The antibody in these designs covers a patch of azurin where a short helical stretch runs into surface loops. Leucine and phenylalanine side chains lie there beside an aspartate and small glycines that leave the backbone accessible. Azurin is a bacterial copper protein that carries electrons. All structures and binding effects described here are computed, and nothing has been measured.

Azurin sequence: MIRPSLVAGLLGLCSLPLWAAPPCSVDLEASDRIAYDRELIEVSRSCREFTVNLRHSGTQEKTRMGHNWVLVRAADLPAVHDSGLLGGFANGFVQPGDARVIAASRLLGGGESQAVTFAVSRLQPGEQYRFFCSFPGHGGLMQGRLRLVD

Starting antibody variable domains: VH: EVQLVESGGGVVQPGRSLRLSCAASGFTFSDYAMHWVRQAPGKGLEWVAVILILGFSKYYADSVKGRFTISRDNSKSTLYLQMNNLRAEDTAVYYCARDGWYGGDPGTSGFFSLAYWGQGTLVTVSS VL: QSVLTQPPSVSAAPGQKVTISCSGSSSNIGVEFVSWYQQLPGTAPKLLIYDNNERPSGIPDRFSGSKSGTSATLGITGLQTGDEADYYCGTFDSSSLSLVFGGGTKLTVL

A model of the two together, with the target as the first chain:
């Protein structure tokens, strides 16, 4: 048949292998535009641990365009962002020992990367989670949602 | 024009209380961390306390912990310092100051930098 | 108590240069940003330098800041009699989670 490739191509486009088992990790880019490249991270309940591979794709120094990734319950974001100033540059603008912080990266400058791993048991089904950059002035622009999925 | 005006200073006896106010104008008060800094007569600057933007986080110098409480009312653009159990060593001019970079004027940016100061209010603790 | 150490006084003639040192530690100047303040007699402090070496709008370029290791320096060139004041360094201290100041340096212009 002269159209078996179109039928196979259409069936291939309808394939669902990319949706069947999300990986236990995600790549996340943070840029000099004060933005992450994702607004949503979904974490499968089947993962024991989940890893965020944070990369600062910009060129600016961390003292002026620093980025991190800080995971909190959505209700805690305003308070953690507020208190993060007192962490100082040395602590990556996260208050040391803040129990509301589920996971956090260090502060990155342009060209730097870090993997952040946390236990999925820290997440509750139905709870709303947010991630944000705690670098001063960035938190209002650099946020996203994280949720536990099947 | 950024302005910070302190009030509420005066002469009080040791062990008494006093409340300072700082009226802010010329900027969006709720965008900034605010500080109290004091200066004893003939002495240097001593940081006293900070309150962050939403008032959830407050931090104090060891010399005033447990006696002083910083607070803010963002709807009135006003910073407060409640000073209890005052001692002679609390005698100072008390300045309110705005942290410089948090949502601030591009010409005065920088966190943990006090870009704007009031003229101060004198607190004298003597018997 | 002063966590940062400054000389108590410095002096120089009009037109000359001075430097004012500020010595700290790895928990403050070594990792955090340094600011400098001028306090003219009878007035509130005024920010001269932030982020180690940046000048706010309106501060002339004869005022400069730098840091190396755990020490910071304020430089003033072309001294004027109006520069006679007390000068303070300040920075965040990450171990105590507080803002700290130097003890101050009195500049006399002779």
């Amino acid at each position: 048949m002269i159209r078996p490739s179109l039928v196979a191509g259409l069936l291939g486009l309808c394939s669902l292998p990319l949706w069947a088992a999300p990986p236990c990790s995600v790549d996340l880019e943070a840029s000099d535009r004060i933005a992450y490249d994702r607004e949503l991270i979904e974490v499968s309940r089947s993962c024991r641990e989940f890893t965020v591979n944070l990369r600062h794709s910009g060129t600016q120094e961390k003292t002026r365009m620093g980025h991190n990734w800080v995971l909190v319950r959505a209700a805690d974001l305003p308070a953690v962002h507020d208190s993060g100033l007192l962490g100082g540059f040395a602590n990556g603008f996260v208050q040391p020992g803040d129990a509301r912080v589920i996971a956090a990266s260090r502060l990155l400058g342009g060209g730097e990367s870090q993997a952040v791993t946390f236990a999925v048991s820290r997440l509750q089904p139905g709870e709303q989670y947010r991630f944000f950059c705690s670098f001063p002035g960035h938190g209002g622009l650099m946020q996203g949602r994280l949720r536990l999925v099947d | 024009e950024v302005q910070l005006v302190e009030s509420g200073g005066g002469v009080v006896q040791p062990g008494r209380s006093l409340r300072l106010s700082c009226a802010a104008s010329g900027f969006t008060f709720s965008d900034y961390a605010m500080h109290w800094v004091r200066q004893a007569p003939g002495k240097g600057l001593e940081w006293v306390a900070v309150i962050l933007i939403l008032g959830f986080s407050k931090y104090y110098a060891d010399s005033v912990k447990g006696r002083f409480t910083i607070s803010r009312d963002n709807s009135k653009s006003t910073l407060y310092l409640q000073m209890n159990n005052l001692r002679a060593e609390d005698t100072a001019v008390y300045y309110c100051a705005r942290d410089g970079w948090y949502g601030g004027d591009p010409g005065t940016s920088g966190f943990f930098s006090l870009a704007y100061w009031g003229q101060g209010t004198l607190v004298t603790v003597s018997s | 108590q002063s966590v940062l150490t400054q000389p108590p006084s410095v002096s120089a003639a009009p037109g000359q240069k001075v430097t004012i040192s500020c010595s700290g530690s790895s928990s403050n100047i070594g990792v955090e940003f340094v600011s400098w303040y001028q306090q003219l007699p009878g007035t509130a402090p005024k920010l001269l330098i932030y982020d180690n070496n940046e000048r706010p709008s309106g501060i002339p370029d004869r005022f400069s800041g730098s840091k190396s290791g755990t020490s910071a320096t304020l430089g003033i060139t072309g001294l004027q009699t109006g520069d006679e004041a007390d000068y303070y360094c300040g920075t965040f201290d990450s171990s105590s989670l507080s803002l700290v100041f130097g003890g101050g340096t009195k500049l006399t212009v002779l």

Numbering is sequential along each chain. Antibody residues are marked heavy or light, and all others belong to azurin. Each design makes one swap in the template, meaning the best design so far, and is compared with it.

## Design 1: light F92E

Q: Light F92, in CDR-L3, rests against azurin's L86 and G88. What does light F92E do?

A: The swap is predicted to weaken binding and is dropped. The variant has no reliable modelled position on azurin, so its contacts are unknown. A likely reason is that a leucine and a glycine suit an aromatic ring but offer nothing to offset a partly buried negative charge.

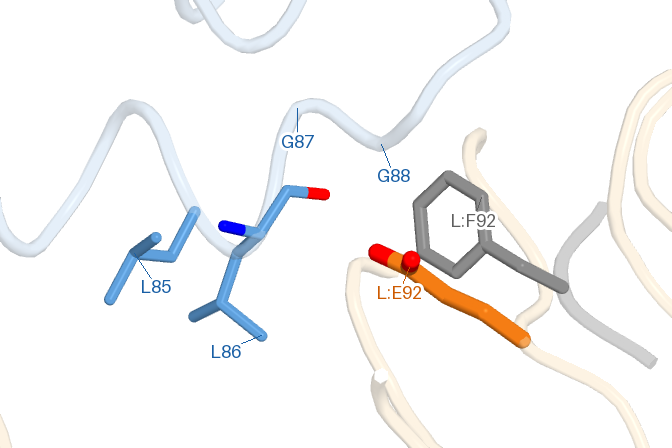
Light F92E is shown near azurin L85, L86, G87 and G88, with the old side chain gray, the new one orange and azurin's residues blue. In every panel, a dashed line is a polar contact in that particular model; a bond that most other predictions lack is treated as absent in the text.

## Design 2: light V31A

Q: In CDR-L1, light V31 leans on azurin's A90. How does light V31A compare?

A: Predicted binding is essentially unchanged, and the template keeps its valine. The alanine only grazes F89 and A90. Since trimming the side chain costs so little, this contact probably contributes little.

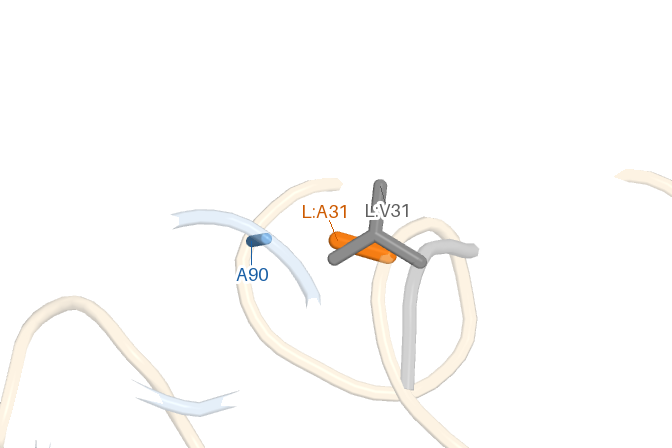
Light V31A is shown beside azurin A90.

## Design 3: light S94M

Q: Light S94, in CDR-L3, just brushes azurin's A90 and N91. What follows from light S94M?

A: Predicted binding is reduced, so the serine stays. How this variant would sit on azurin is uncertain. A light contact need not mean spare room, and the long methionine may crowd the target loop.

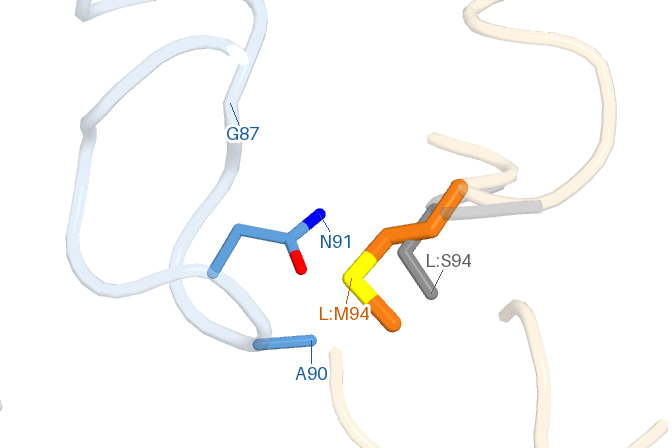
Light S94M is laid onto the earlier design's pose, near azurin G87, A90 and N91.

## Design 4: heavy L52F

Q: Heavy L52, in CDR-H2, lies against D82, S83, L85 and L86 of azurin's helix. What is the effect of heavy L52F?

A: This swap is predicted to diminish binding and is not kept. No dependable complex emerges. The leucine is already close to the helix, so a bulkier, rigid ring plausibly fails to fit.

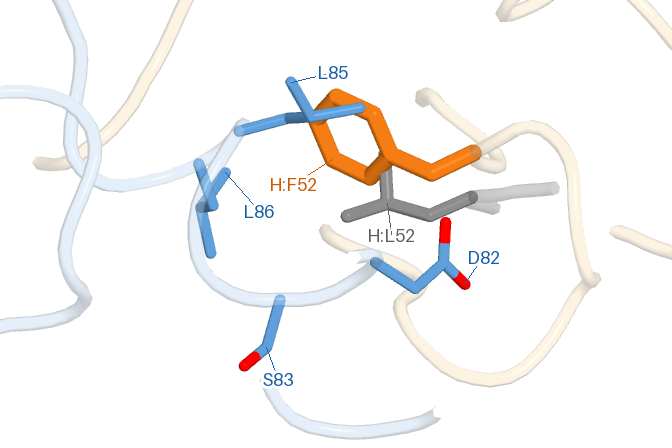
Heavy L52F is shown with azurin D82, S83, L85 and L86.

## Design 5: heavy L52Y

Q: Heavy L52Y replaces the same leucine, which touches azurin's D82, S83, L85 and L86, with a ring bearing a hydroxyl. How does it fare?

A: Again predicted binding is reduced, and the template stands. The placement of the antibody is unresolved. Tyrosine could in principle hydrogen-bond to D82, but the shared result for both rings suggests that size is the obstacle.

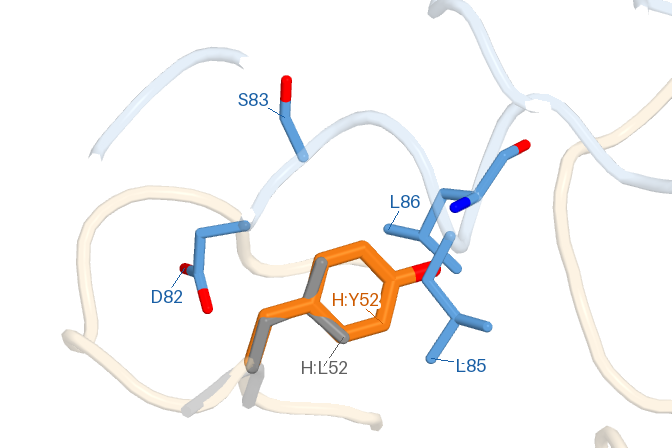
Heavy L52Y is laid onto the earlier design's pose, beside azurin D82, S83, L85 and L86.

## Design 6: light E32F

Q: Light E32, in CDR-L1, contacts azurin's G88 and F89 and hydrogen-bonds to the backbone of F89 and A90. What happens with light E32F?

A: Phenylalanine is predicted to weaken binding, so the glutamate remains. The modelling yields no trustworthy arrangement. A ring might seem a natural partner for F89, but it cannot accept hydrogen bonds from backbone amides as a carboxylate does, which probably explains the loss.

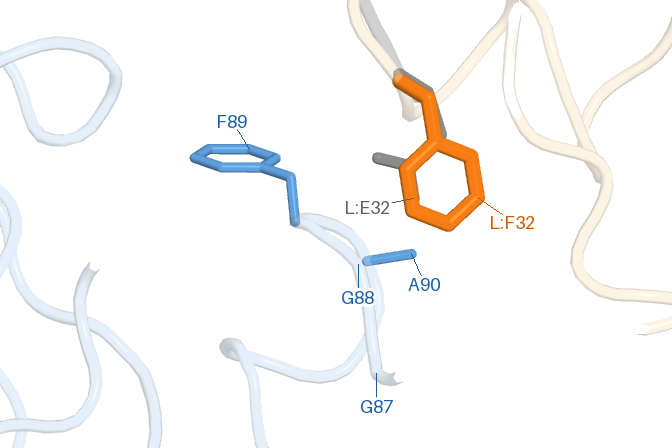
Light E32F is laid onto the earlier design's pose, near azurin G87, G88, F89 and A90.

## Design 7: light S94L

Q: Light S94L puts a branched side chain where serine skims azurin's A90 and N91. What is the result?

A: Like methionine, leucine is predicted to diminish binding, and it is discarded. Its contacts cannot be established. Together the two swaps suggest that this spot beside a polar asparagine suits a small residue better than a large hydrophobic one.

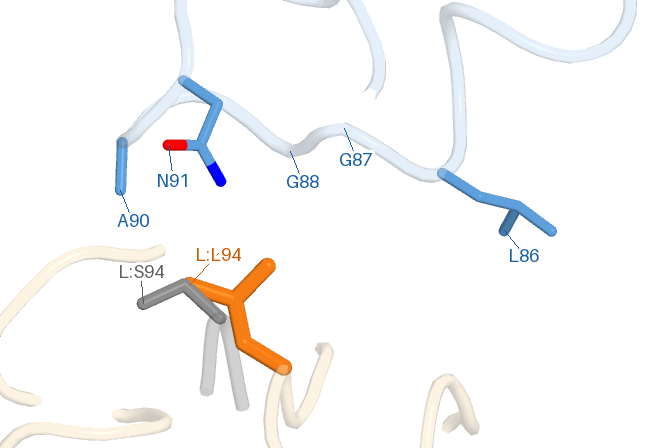
Light S94L is shown near azurin L86, G87, G88, A90 and N91.

## Design 8: heavy S57L

Q: Heavy S57, in CDR-H2, sits against azurin's S83. What does heavy S57L change?

A: Predicted binding is reduced, leaving the starting antibody as the template. The variant finds no convincing fit. Leucine adds bulk and removes a hydroxyl next to a polar part of the helix, and either change could be responsible.

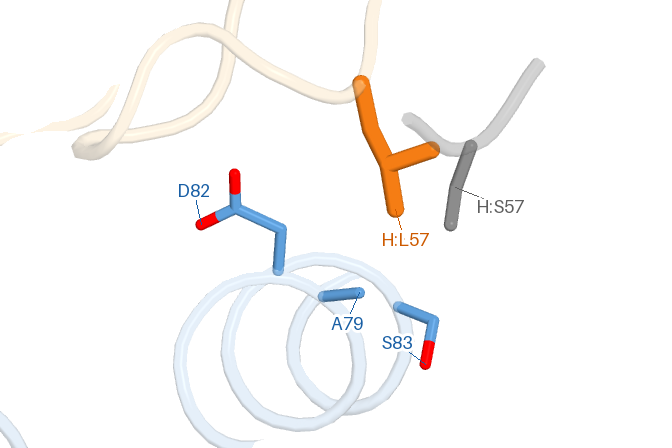
Heavy S57L is shown with azurin A79, D82 and S83.

## Design 9: heavy G107Y

Q: Heavy G107, in CDR-H3, has no lasting contact with azurin. What comes of heavy G107Y?

A: The swap is predicted to boost binding greatly, and this design becomes the template. The tyrosine lies against azurin's M65, while its backbone hydrogen-bonds to R64.

Its neighbours engage too. Heavy P106 meets I34 and forms a backbone hydrogen bond to H138, and heavy T108 bonds to the backbone of T63. The salt bridge between light E54 and azurin's R64 is lost, a cost that is apparently outweighed. The ring probably supplies missing hydrophobic contact, and replacing a flexible glycine may also steady the loop.

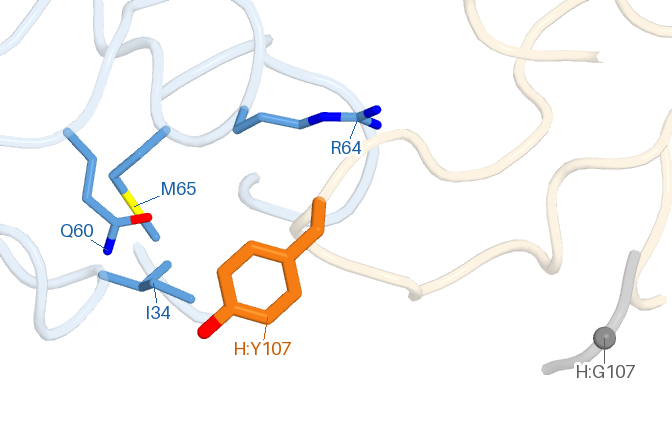
Heavy G107Y is shown near azurin I34, Q60, R64 and M65, with the old binder laid onto the new pose.

## Design 10: heavy S57L on the Y107 template

Q: In this template, heavy S57 touches azurin's S83, hydrogen-bonds to the S83 backbone and uses its own backbone to bond to D82. How does heavy S57L fare here?

A: Predicted binding is sharply reduced, and the serine is retained. Once more there is no credible bound structure. Leucine cannot make a side-chain hydrogen bond, and its bulk may pull the loop away from D82. The steeper fall could simply reflect a template with more to lose.

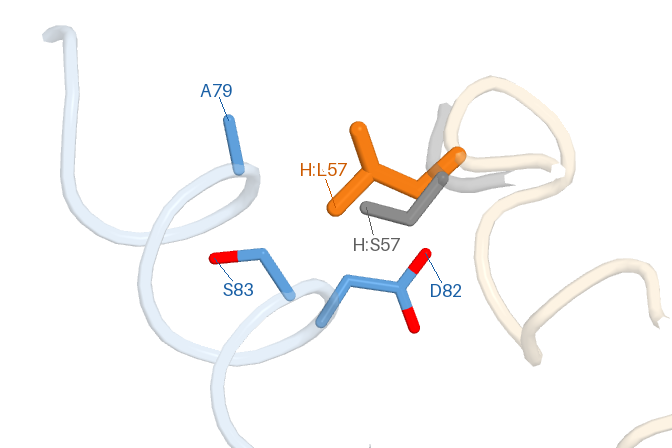
Heavy S57L is shown in the template carrying heavy Y107, near azurin A79, D82 and S83.

## Design 11: heavy S57I

Q: Heavy S57I offers a different shape in place of the serine that bonds to azurin's D82 and S83. What does it do?

A: Isoleucine is predicted to weaken binding severely and is set aside. Its position against azurin remains undetermined. Moving the branch closer to the backbone does not help, which points to a need for something small and polar here.

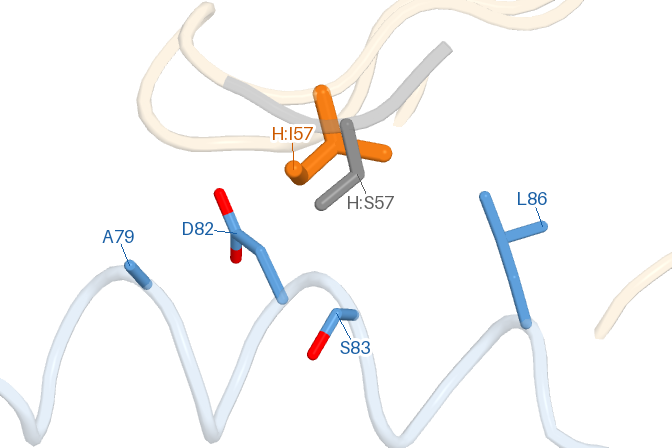
Heavy S57I is shown with azurin A79, D82, S83 and L86.

## Design 12: heavy L52S

Q: Heavy L52 now rests on azurin's D82, L85 and L86. What is the effect of heavy L52S?

A: Serine is predicted to strengthen binding, and it joins heavy Y107 in the template. It hydrogen-bonds to D82 and stays in contact with both D82 and L86.

The surrounding loop adjusts, with heavy I53 reaching L85 and the backbone of heavy G55 bonding to D82. Heavy S57 trades its bonds to D82 and S83 for one to Q95, while heavy Y59 stops leaning on Q95. A small polar residue seems to let CDR-H2 close around the aspartate, which fits the poorer results for both rings at this position.

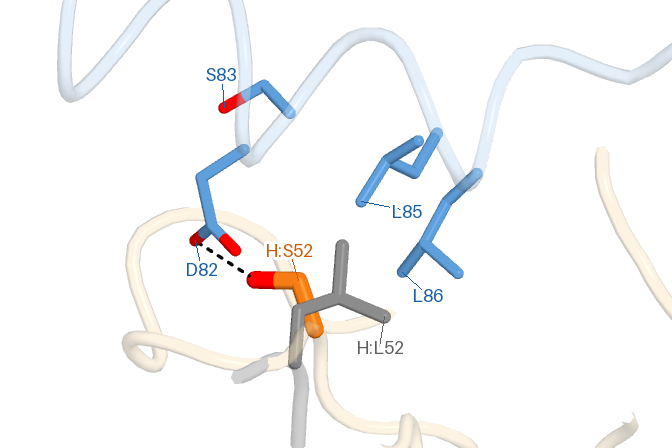
Heavy L52S is shown with azurin D82, S83, L85 and L86.

## Design 13: light E32D

Q: Light E32 lies against azurin's F89 and bonds to the backbone of F89 and A90. Light E32D keeps the charge on a side chain one carbon shorter. What happens?

A: Predicted binding is greatly reduced, so the template keeps glutamate. Aspartate makes only glancing contact with F89 and A90, and the hydrogen bonds are gone. Heavy F111 also loses P136, heavy F112 loses G88, and light S94 loses a backbone bond to N91. Taken with light E32F, this suggests that the site needs both a hydrogen-bond acceptor and the length to deliver it.

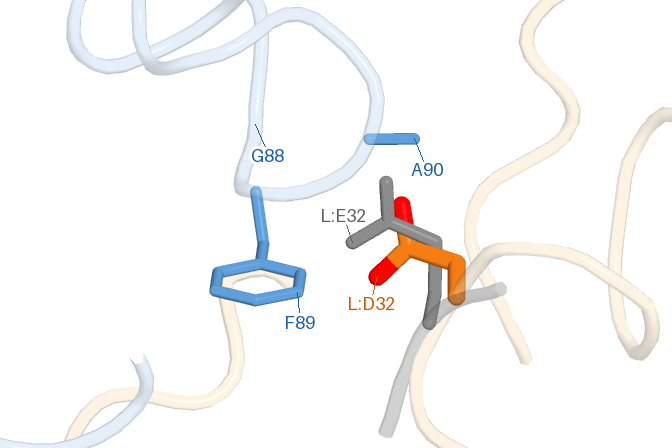
Light E32D is shown beside azurin G88, F89 and A90.

## Design 14: heavy T108R

Q: In the current template, heavy T108 of CDR-H3 no longer touches azurin consistently. What does heavy T108R do?

A: Predicted binding is improved, and the swap is carried forward. Arginine hydrogen-bonds to the backbone of T63 and lies along F93, F135 and P136. Its long hydrocarbon stem and polar tip probably serve hydrophobic and backbone partners that threonine cannot span.

Elsewhere, heavy F56 gains a backbone bond to S83, heavy W101 contacts L85, and heavy P106 renews its contact with I34. In exchange, heavy Y102 leaves L85, heavy F111 leaves P136 and heavy F112 leaves G88.

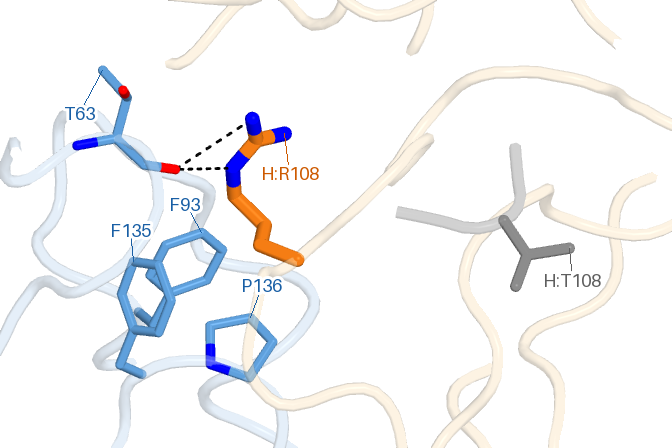
Heavy T108R is shown near azurin T63, F93, F135 and P136, with the old binder laid onto the new pose.

## What azurin wants from a binder

The best design combines heavy G107Y, L52S and T108R with the original light chain. It is predicted to bind far more strongly than the starting antibody, and its interface is modelled with confidence.

Final sequences: VH: EVQLVESGGGVVQPGRSLRLSCAASGFTFSDYAMHWVRQAPGKGLEWVAVISILGFSKYYADSVKGRFTISRDNSKSTLYLQMNNLRAEDTAVYYCARDGWYGGDPYRSGFFSLAYWGQGTLVTVSS VL: QSVLTQPPSVSAAPGQKVTISCSGSSSNIGVEFVSWYQQLPGTAPKLLIYDNNERPSGIPDRFSGSKSGTSATLGITGLQTGDEADYYCGTFDSSSLSLVFGGGTKLTVL

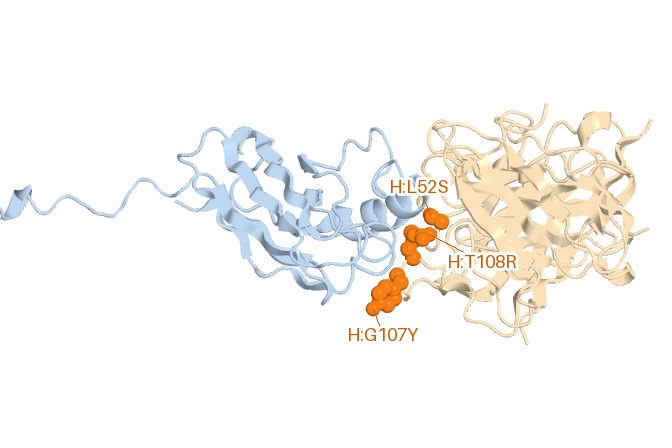
The whole final complex shows azurin in pale blue, the antibody in pale orange and the side chains that differ from the start as orange spheres.

Along azurin's helix, the predictions favor small polar residues at heavy 52 and 57, with the CDR-H2 backbone and heavy S52 bonding to D82. Hydrophobic side chains cover the nearby leucines: heavy I53, W101 and F111 on L85, and heavy V50, Y59 and F112 on L86, though none of these was varied.

In CDR-H3, they favor a tyrosine at heavy 107 against R64 and M65, and an arginine at heavy 108 reaching T63 and the F93, F135 and P136 cluster. On the light chain, they favor a full-length glutamate at 32 for the F89 and A90 backbone, a ring at 92 over G87 and G88, and a small serine at 94. Light 31 tolerates either valine or alanine.

The changes to avoid, according to the predictions, are aromatic rings at heavy 52, bulky hydrophobic residues at heavy 57 or light 94, a negative charge at light 92, and a shorter or nonpolar side chain at light 32.